# A minibinder against signal peptidase I

The target is signal peptidase I from Herbaspirillum huttiense.

Target sequence: MYLVKIDNSFRPQRGEVVAFKAPHGLMLPQFDGKIIAKLVAGVPGDRVLIKNDRAYVNGQFIGELILNGKLGKSPGAFDRDEIVPEGKLFVIGTLPRSYDGRYWGFLNQDVLIGHVTPLL

Starting binder: QNYSGEIYAVYDPNGDFLAYITGISPRSATAYVKIKGTNKLRRIIVNLADDDDEDNDKLSVDQLAEKAARKVLRLLAQ

Computed backbone of the complex, before any changes:
């Protein structure tokens, strides 16, 4: 359960939990149009490094990629070294098995709906 | 006093919409609760003043919204 404060002027910062409506084709089909809550781990200008299935933002370890087998991918399939583009975010879940930006890349800020407070 | 203009939404863990919460004050909030199996909302008034564990006059709008959301969730669990 979570509470979303609706905010049209929202400017996300690293460490915030944000809500967005899952864009068509970004996540698994059962999530299309659902509200998703993720942590902002990277903002425009941040360096996202994924190497040997380990994710870093500006050199800080963020977590491992453990879903490669479930997604039908080999080890290292998501390796990348990128700068978060303007208008985009790098978002991650707090759970090890979260399907998030580590696998599908950057989120367009235009799909954000507001700030998240977890309930229960 | 009323904190009109702020809108909060309550979602379940699957990301499905449950309710809007607005009209928040220390005494009450207005919830627009989704009627299960429909696209319609039912308007209810959430009483915040019947719970004396905290002094509501000292709570922020965000804290009052959270209190209201928890009461809505208890109602939906019945």
């Amino acid at each position: 359960m979570y509470l979303v404060k609706i905010d049209n002027s929202f400017r996300p910062q690293r460490g915030e939990v944000v809500a967005f409506k899952a864009p068509h084709g970004l996540m698994l089909p059962q999530f299309d149009g659902k509200i998703i809550a993720k942590l902002v781990a990277g903002v425009p200008g941040d360096r996202v490094l994924i190497k040997n299935d380990r994710a870093y933002v500006n050199g800080q370890f963020i977590g491992e990629l453990i879903l490669n087998g479930k997604l039908g991918k080999s080890p290292g399939a998501f390796d990348r070294d990128e700068i978060v583009p303007e208008g985009k975010l790098f978002v991650i879940g707090t759970l090890p098995r979260s399907y998030d930006g580590r696998y599908w890349g950057f989120l367009n800020q235009d799909v954000l709906i507001g700030h998240v407070t977890p309930l229960l | 006093q009323n904190y009109s203009g702020e809108i909060y939404a309550v979602y379940d863990p699957n990301g499905d919409f449950l309710a809007y919460i607005t009209g928040i004050s220390p005494r009450s909030a207005t919830a627009y609760v989704k009627i299960k199996g429909t696209n319609k909302l039912r308007r209810i008034i959430v009483n915040l003043a019947d719970d004396d564990d905290e002094d509501n006059d000292k709570l922020s709008v965000d804290q009052l919204a959270e209190k209201a959301a928890r009461k809505v969730l208890r109602l939906l669990a019945q």

No experiment backs the structures or binding outcomes described here; all are computed predictions.

## The first strand and the second helix

The first variant combines I7L, Y11L and D16T, and predicted affinity falls. In the starting binder, I7 and Y11 form backbone hydrogen bonds with target I6 and Y2. The Y11 ring lies against target Y2, V4, I35 and I113, while binder D16 forms a salt bridge with target K34. Threonine cannot supply that charge, but the variant has no reliable modelled pose and no single change can be blamed. The starting binder remains the parent, the design on which further changes are made.

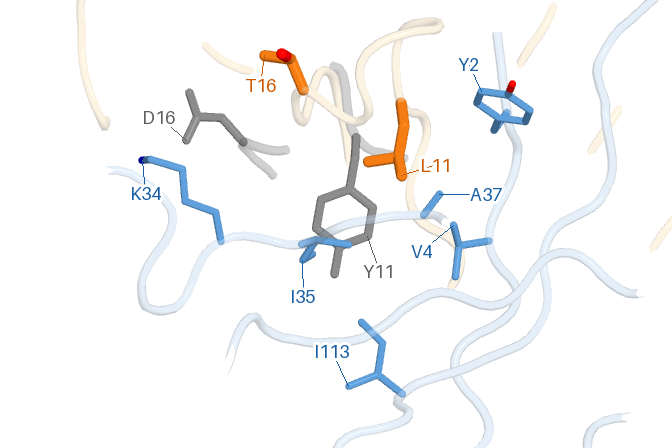
Binder changes Y11L and D16T near target Y2, V4, K34 and I35, with old side chains gray, new ones orange and target residues blue. The close-ups each come from a single predicted structure, whose polar contacts are dashed; the text follows the consensus of the predictions, so the two can differ.

Together, G15A, E66W and A69L are predicted to weaken binding sharply. Binder G15 hydrogen-bonds to the backbone of target I35, and on the second helix E66 rests against target L119 while A69 grazes target L3 and L119. Alanine may restrict the glycine loop, or the larger helix residues may crowd the interface. With no dependable pose, both remain guesses, and the changes are dropped.

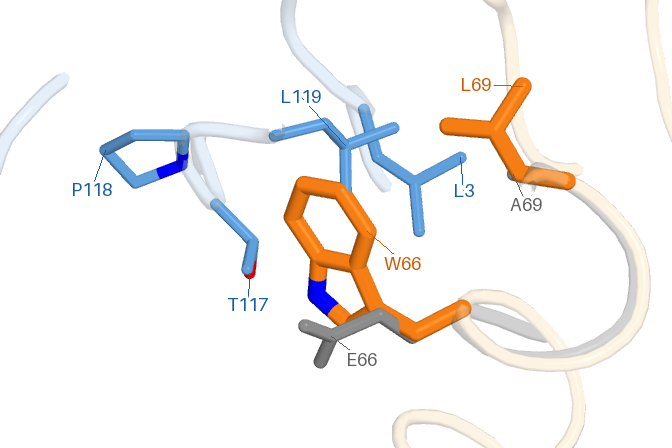
E66W and A69L, laid onto the parent's pose, beside target L3, T117 and L119.

With A9M, D12I and R70F, predicted affinity falls. In the parent, A9 pairs with the backbone of target V4, D12 touches target M1, and R70 only brushes target P118 through L120. The variant cannot be placed with confidence, so the cause stays unresolved and the parent stands.

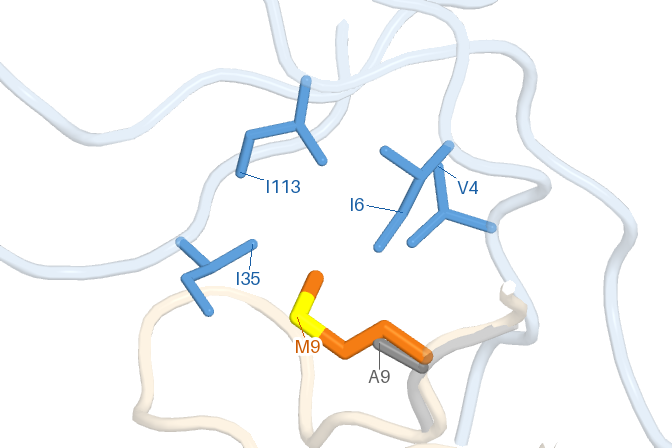
A9M among target V4, I6, I35 and I113.

## The strand beside target Y2 and K5

Y11V, made alone, is predicted to strengthen binding. Valine keeps the backbone hydrogen bond to target Y2 and the packing against target Y2 and I35, but gives up the ring's contacts with V4 and I113. Lost contacts do not explain a gain. One inference is that valine, which branches at its beta carbon and favors strand geometry, steadies the pairing. This variant becomes the parent.

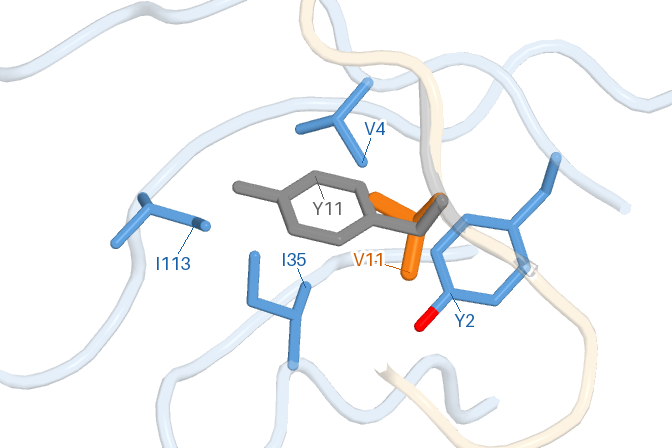
Y11V facing target Y2, V4, I35 and I113.

The next variant carries Y8L, D16Q and D62S, and predicted affinity falls steeply. Binder Y8 lies across target L3 and K5, while binder D16 and D62 form salt bridges with target K34 and K5, respectively. Removing a ring and both charges plausibly costs too much at these lysines, although no trustworthy pose shows what replaces them. None of the changes is kept.

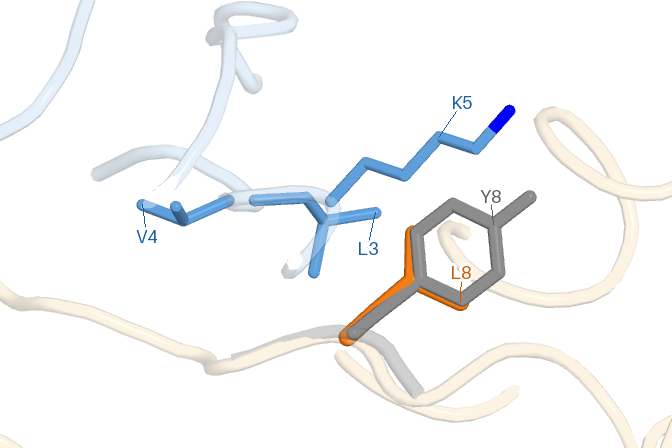
Y8L beside target L3, V4 and K5.

Combining V11L, D16Q and R70N brings a large fall in predicted affinity. The binder loses its beta-branched residue beside target Y2 and I35, its charge opposite target K34, and the arginine that leans on target L120 in the parent. Its placement becomes uncertain, and the parent stays. As in the first variant, L11 comes with the loss of D16, so those effects cannot be separated.

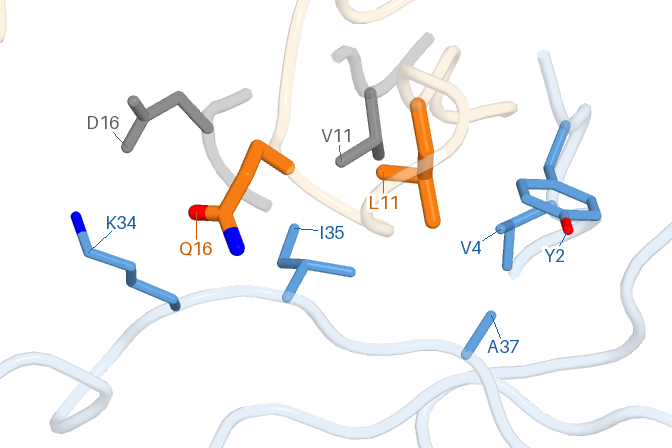
V11L and D16Q near target Y2, K34 and I35.

## The two ends of the target chain

V10I, P13Q and R70H leave predicted affinity about level. Binder I10, like the valine, only skims target Y2 and L3, adding a faint touch on L119. Q13 loosens the proline's contact with target M1, and H70 rests on target L119 instead of L120. These contacts appear adjustable, but the variant is not adopted.

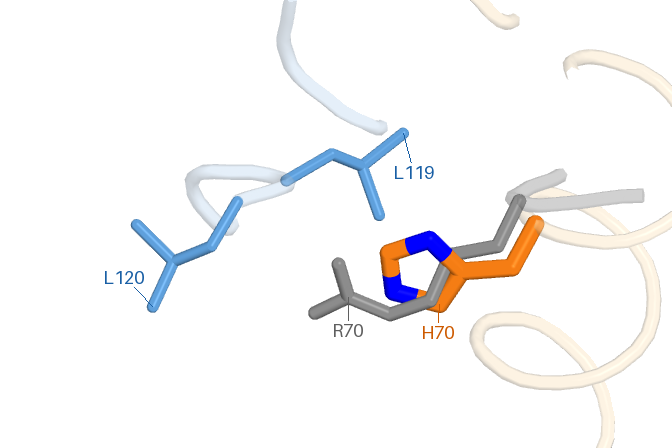
R70H next to target L119 and L120.

With A9V, P13S and E66V, predicted binding stays much the same. Binder V9 keeps the backbone bond to target V4 and adds packing against target I6, while binder A69 settles onto target L3. Meanwhile S13 retains little contact with target M1, and V66 little with target L3 and T117. Gains and losses may cancel, and the parent is retained.

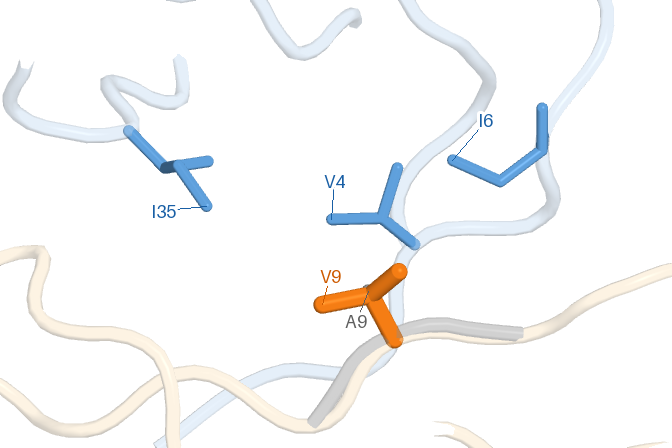
A9V beside target V4, I6 and I35.

A variant with I7L, Y8L and R70V is predicted to weaken binding greatly. The leucines keep their predecessors' partners, target I6 for position 7 and target L3 and K5 for position 8. V70, however, loses hold of target L120, and the binder shifts on the target. Leucine may be a poor substitute for the flat ring at position 8, though the other changes could contribute. All are discarded.

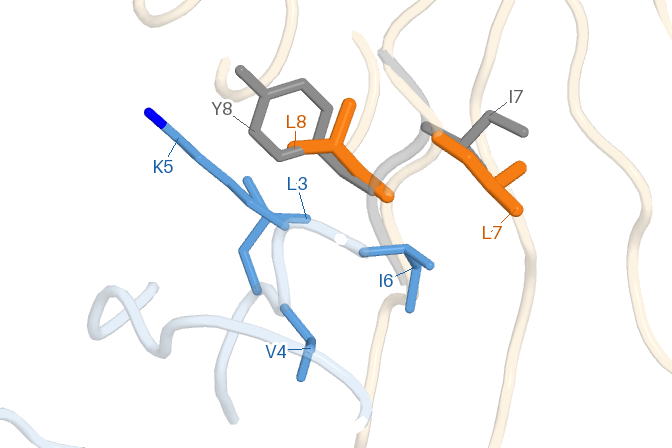
Y8L and I7L along target L3, V4, K5 and I6.

When V11A, F17Y and E66K are made together, predicted affinity falls. Binder A11 still bonds to and touches target Y2 but no longer reaches target I35, which Y17, like F17, only grazes. K66 keeps target T117 and exchanges L3 for L119. Alanine may be too small for its site, though the charge reversal at position 66 could also matter. The parent is unchanged.

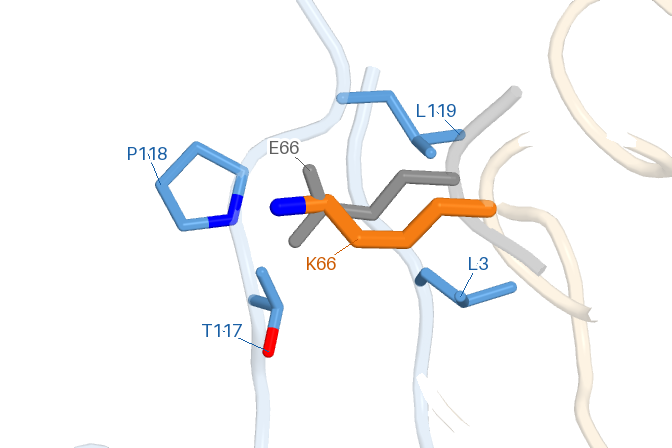
E66K near target L3, T117 and L119.

E6N, A9R and E66A together are predicted to weaken binding severely. In the parent, E6 forms a salt bridge with target K5, A9 pairs with target V4, and E66 lies against target L3 and T117. Losing both glutamates may hurt, as may placing a charge beside hydrophobic target V4 and I6. No reliable pose distinguishes these possibilities, and the changes are dropped.

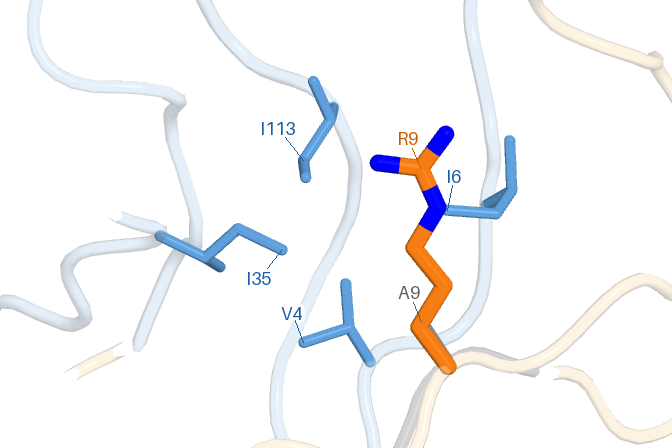
A9R among target V4, I6, I35 and I113.

The set V11M, P13W and E66Y is predicted to weaken binding. M11 preserves the valine's contacts, W13 spans target M1 and Y2, and Y66 leaves target L3 to lie against T117 and L119 and hydrogen-bond to the L120 backbone. Binder A69 and L73 also gain packing, while D16 loses its packing against target K34. The broader contact does not account for the result, and the variant is set aside.

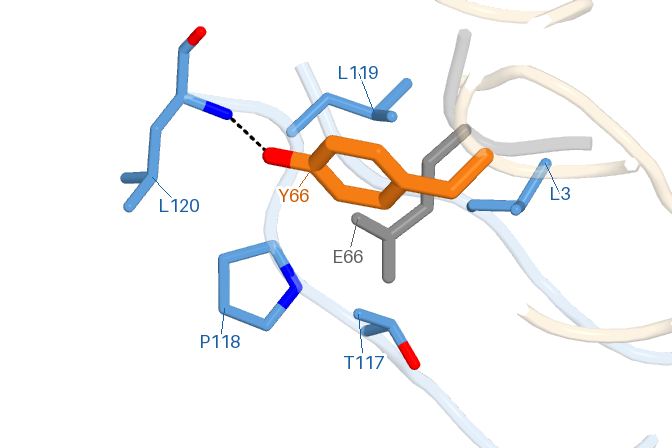
E66Y beside target L3, T117, L119 and L120.

## The middle of the strand and the outlying positions

With Y8F, A9L and L76I, predicted affinity rises. F8 covers target L3 and K5 as tyrosine does, suggesting that the hydroxyl is dispensable. L9 keeps the backbone bond to target V4 and adds packing against target V4 and I6, while position 76 has no lasting target contact before or after. Covering that hydrophobic patch is a plausible explanation, although A9L is not tested alone. All three changes pass into the new parent.

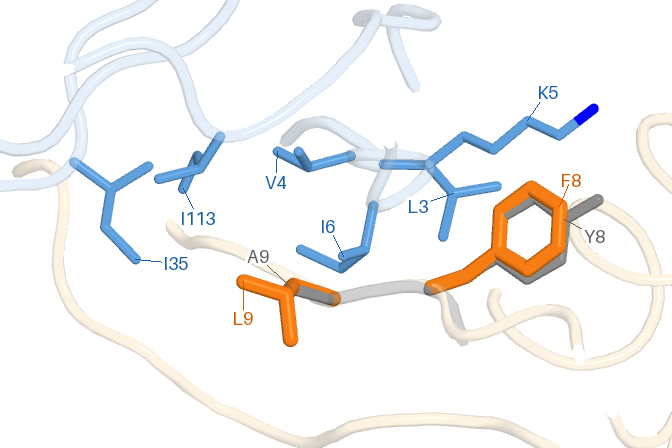
A9L and Y8F along target L3, V4, K5 and I6.

F17L, Y20E and S60T are predicted to strengthen binding greatly. Binder L17 only brushes target I35, as the phenylalanine does, and positions 20 and 60 make no persistent target contact in either form. The contacts do not explain the gain, which might arise within the binder's own fold. The three changes are carried forward together.

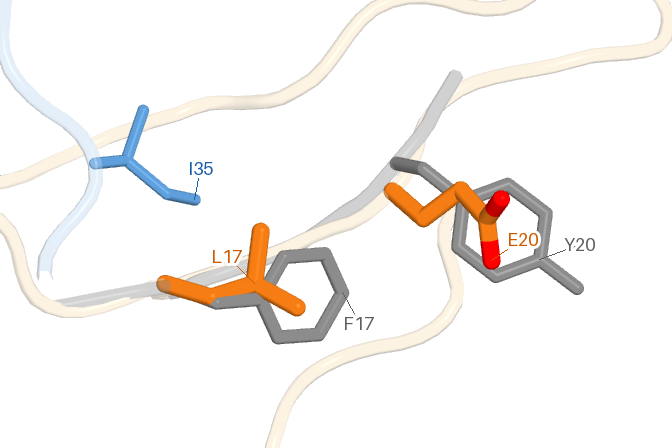
F17L and Y20E, shown with target I35.

## Around target L3 and K5

With A65E alone, predicted affinity falls sharply. The alanine just grazes target L3, whereas the glutamate forms a salt bridge with target K5. Binder E6 also gains a bridge to that lysine, but binder D62 loses both its bridge and its packing there. Along the helix, A69 gains contact with target L3 and L119 as E66 loses L119. The extra acid may compete with D62 and sit poorly beside a hydrophobic residue. The parent keeps A65.

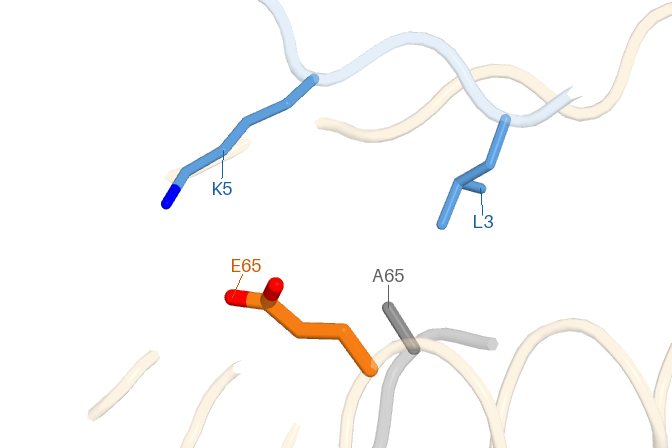
A65E beside target L3 and K5.

F8M, also a single change, is predicted to weaken binding greatly. Methionine still touches target L3 and K5. Binder D62 loses its packing against K5, although binder E6 gains a salt bridge there and L17 settles against target I35. A flexible chain probably supports this site less well than a rigid ring, consistent with both Y8L variants. F8 stays.

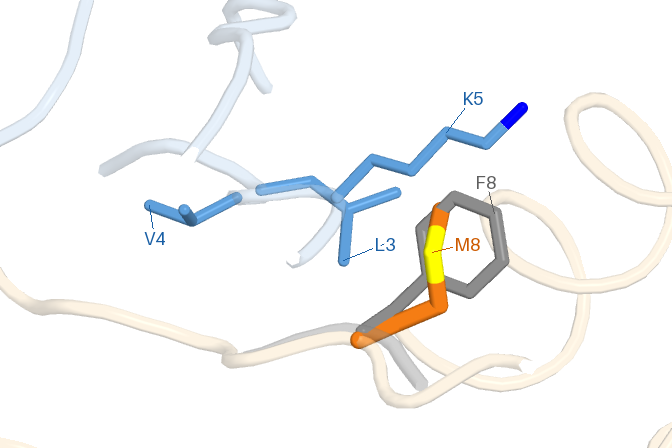
F8M beside target L3, V4 and K5.

## The whole interface

The best design carries Y8F, A9L, Y11V, F17L, Y20E, S60T and L76I. Its predicted affinity is far above that of the starting binder, and its interface is modelled with confidence.

Final binder: QNYSGEIFLVVDPNGDLLAEITGISPRSATAYVKIKGTNKLRRIIVNLADDDDEDNDKLTVDQLAEKAARKVLRLIAQ

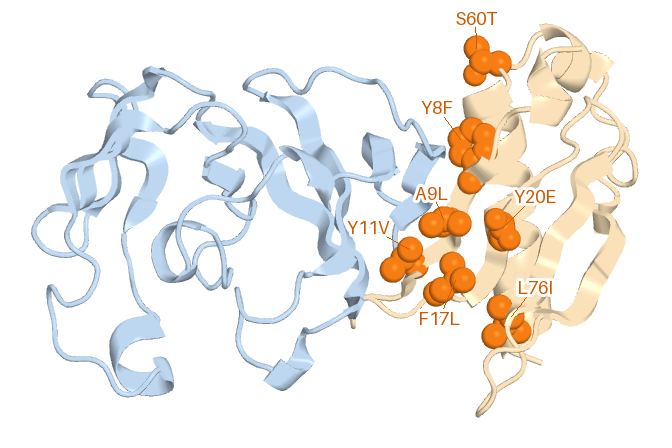
The final complex, with the target pale blue, the binder pale orange and side chains that differ from the start as orange spheres.

The predictions favor a binder strand whose positions 7, 9 and 11 pair with the backbone of target I6, V4 and Y2. Single changes support an aromatic ring at 8, across target L3 and K5, and a compact valine at 11, against target Y2 and I35. Grouped changes suggest isoleucine at 7 and leucine at 9 for the hydrophobic patch at target V4 and I6.

Around the strand, the favored design keeps G15 against the target I35 backbone and the acids D16 and D62 opposite target K34 and K5. L17, E20 and T60 help as a set, for reasons the contacts leave open, while positions 13, 66 and 70 appear to tolerate some substitution. The predictions argue against losing the ring at 8 or adding an acid at 65 and, less certainly, against arginine at 9, bulky residues at 66 and 69, or removing the acids that face the target's lysines.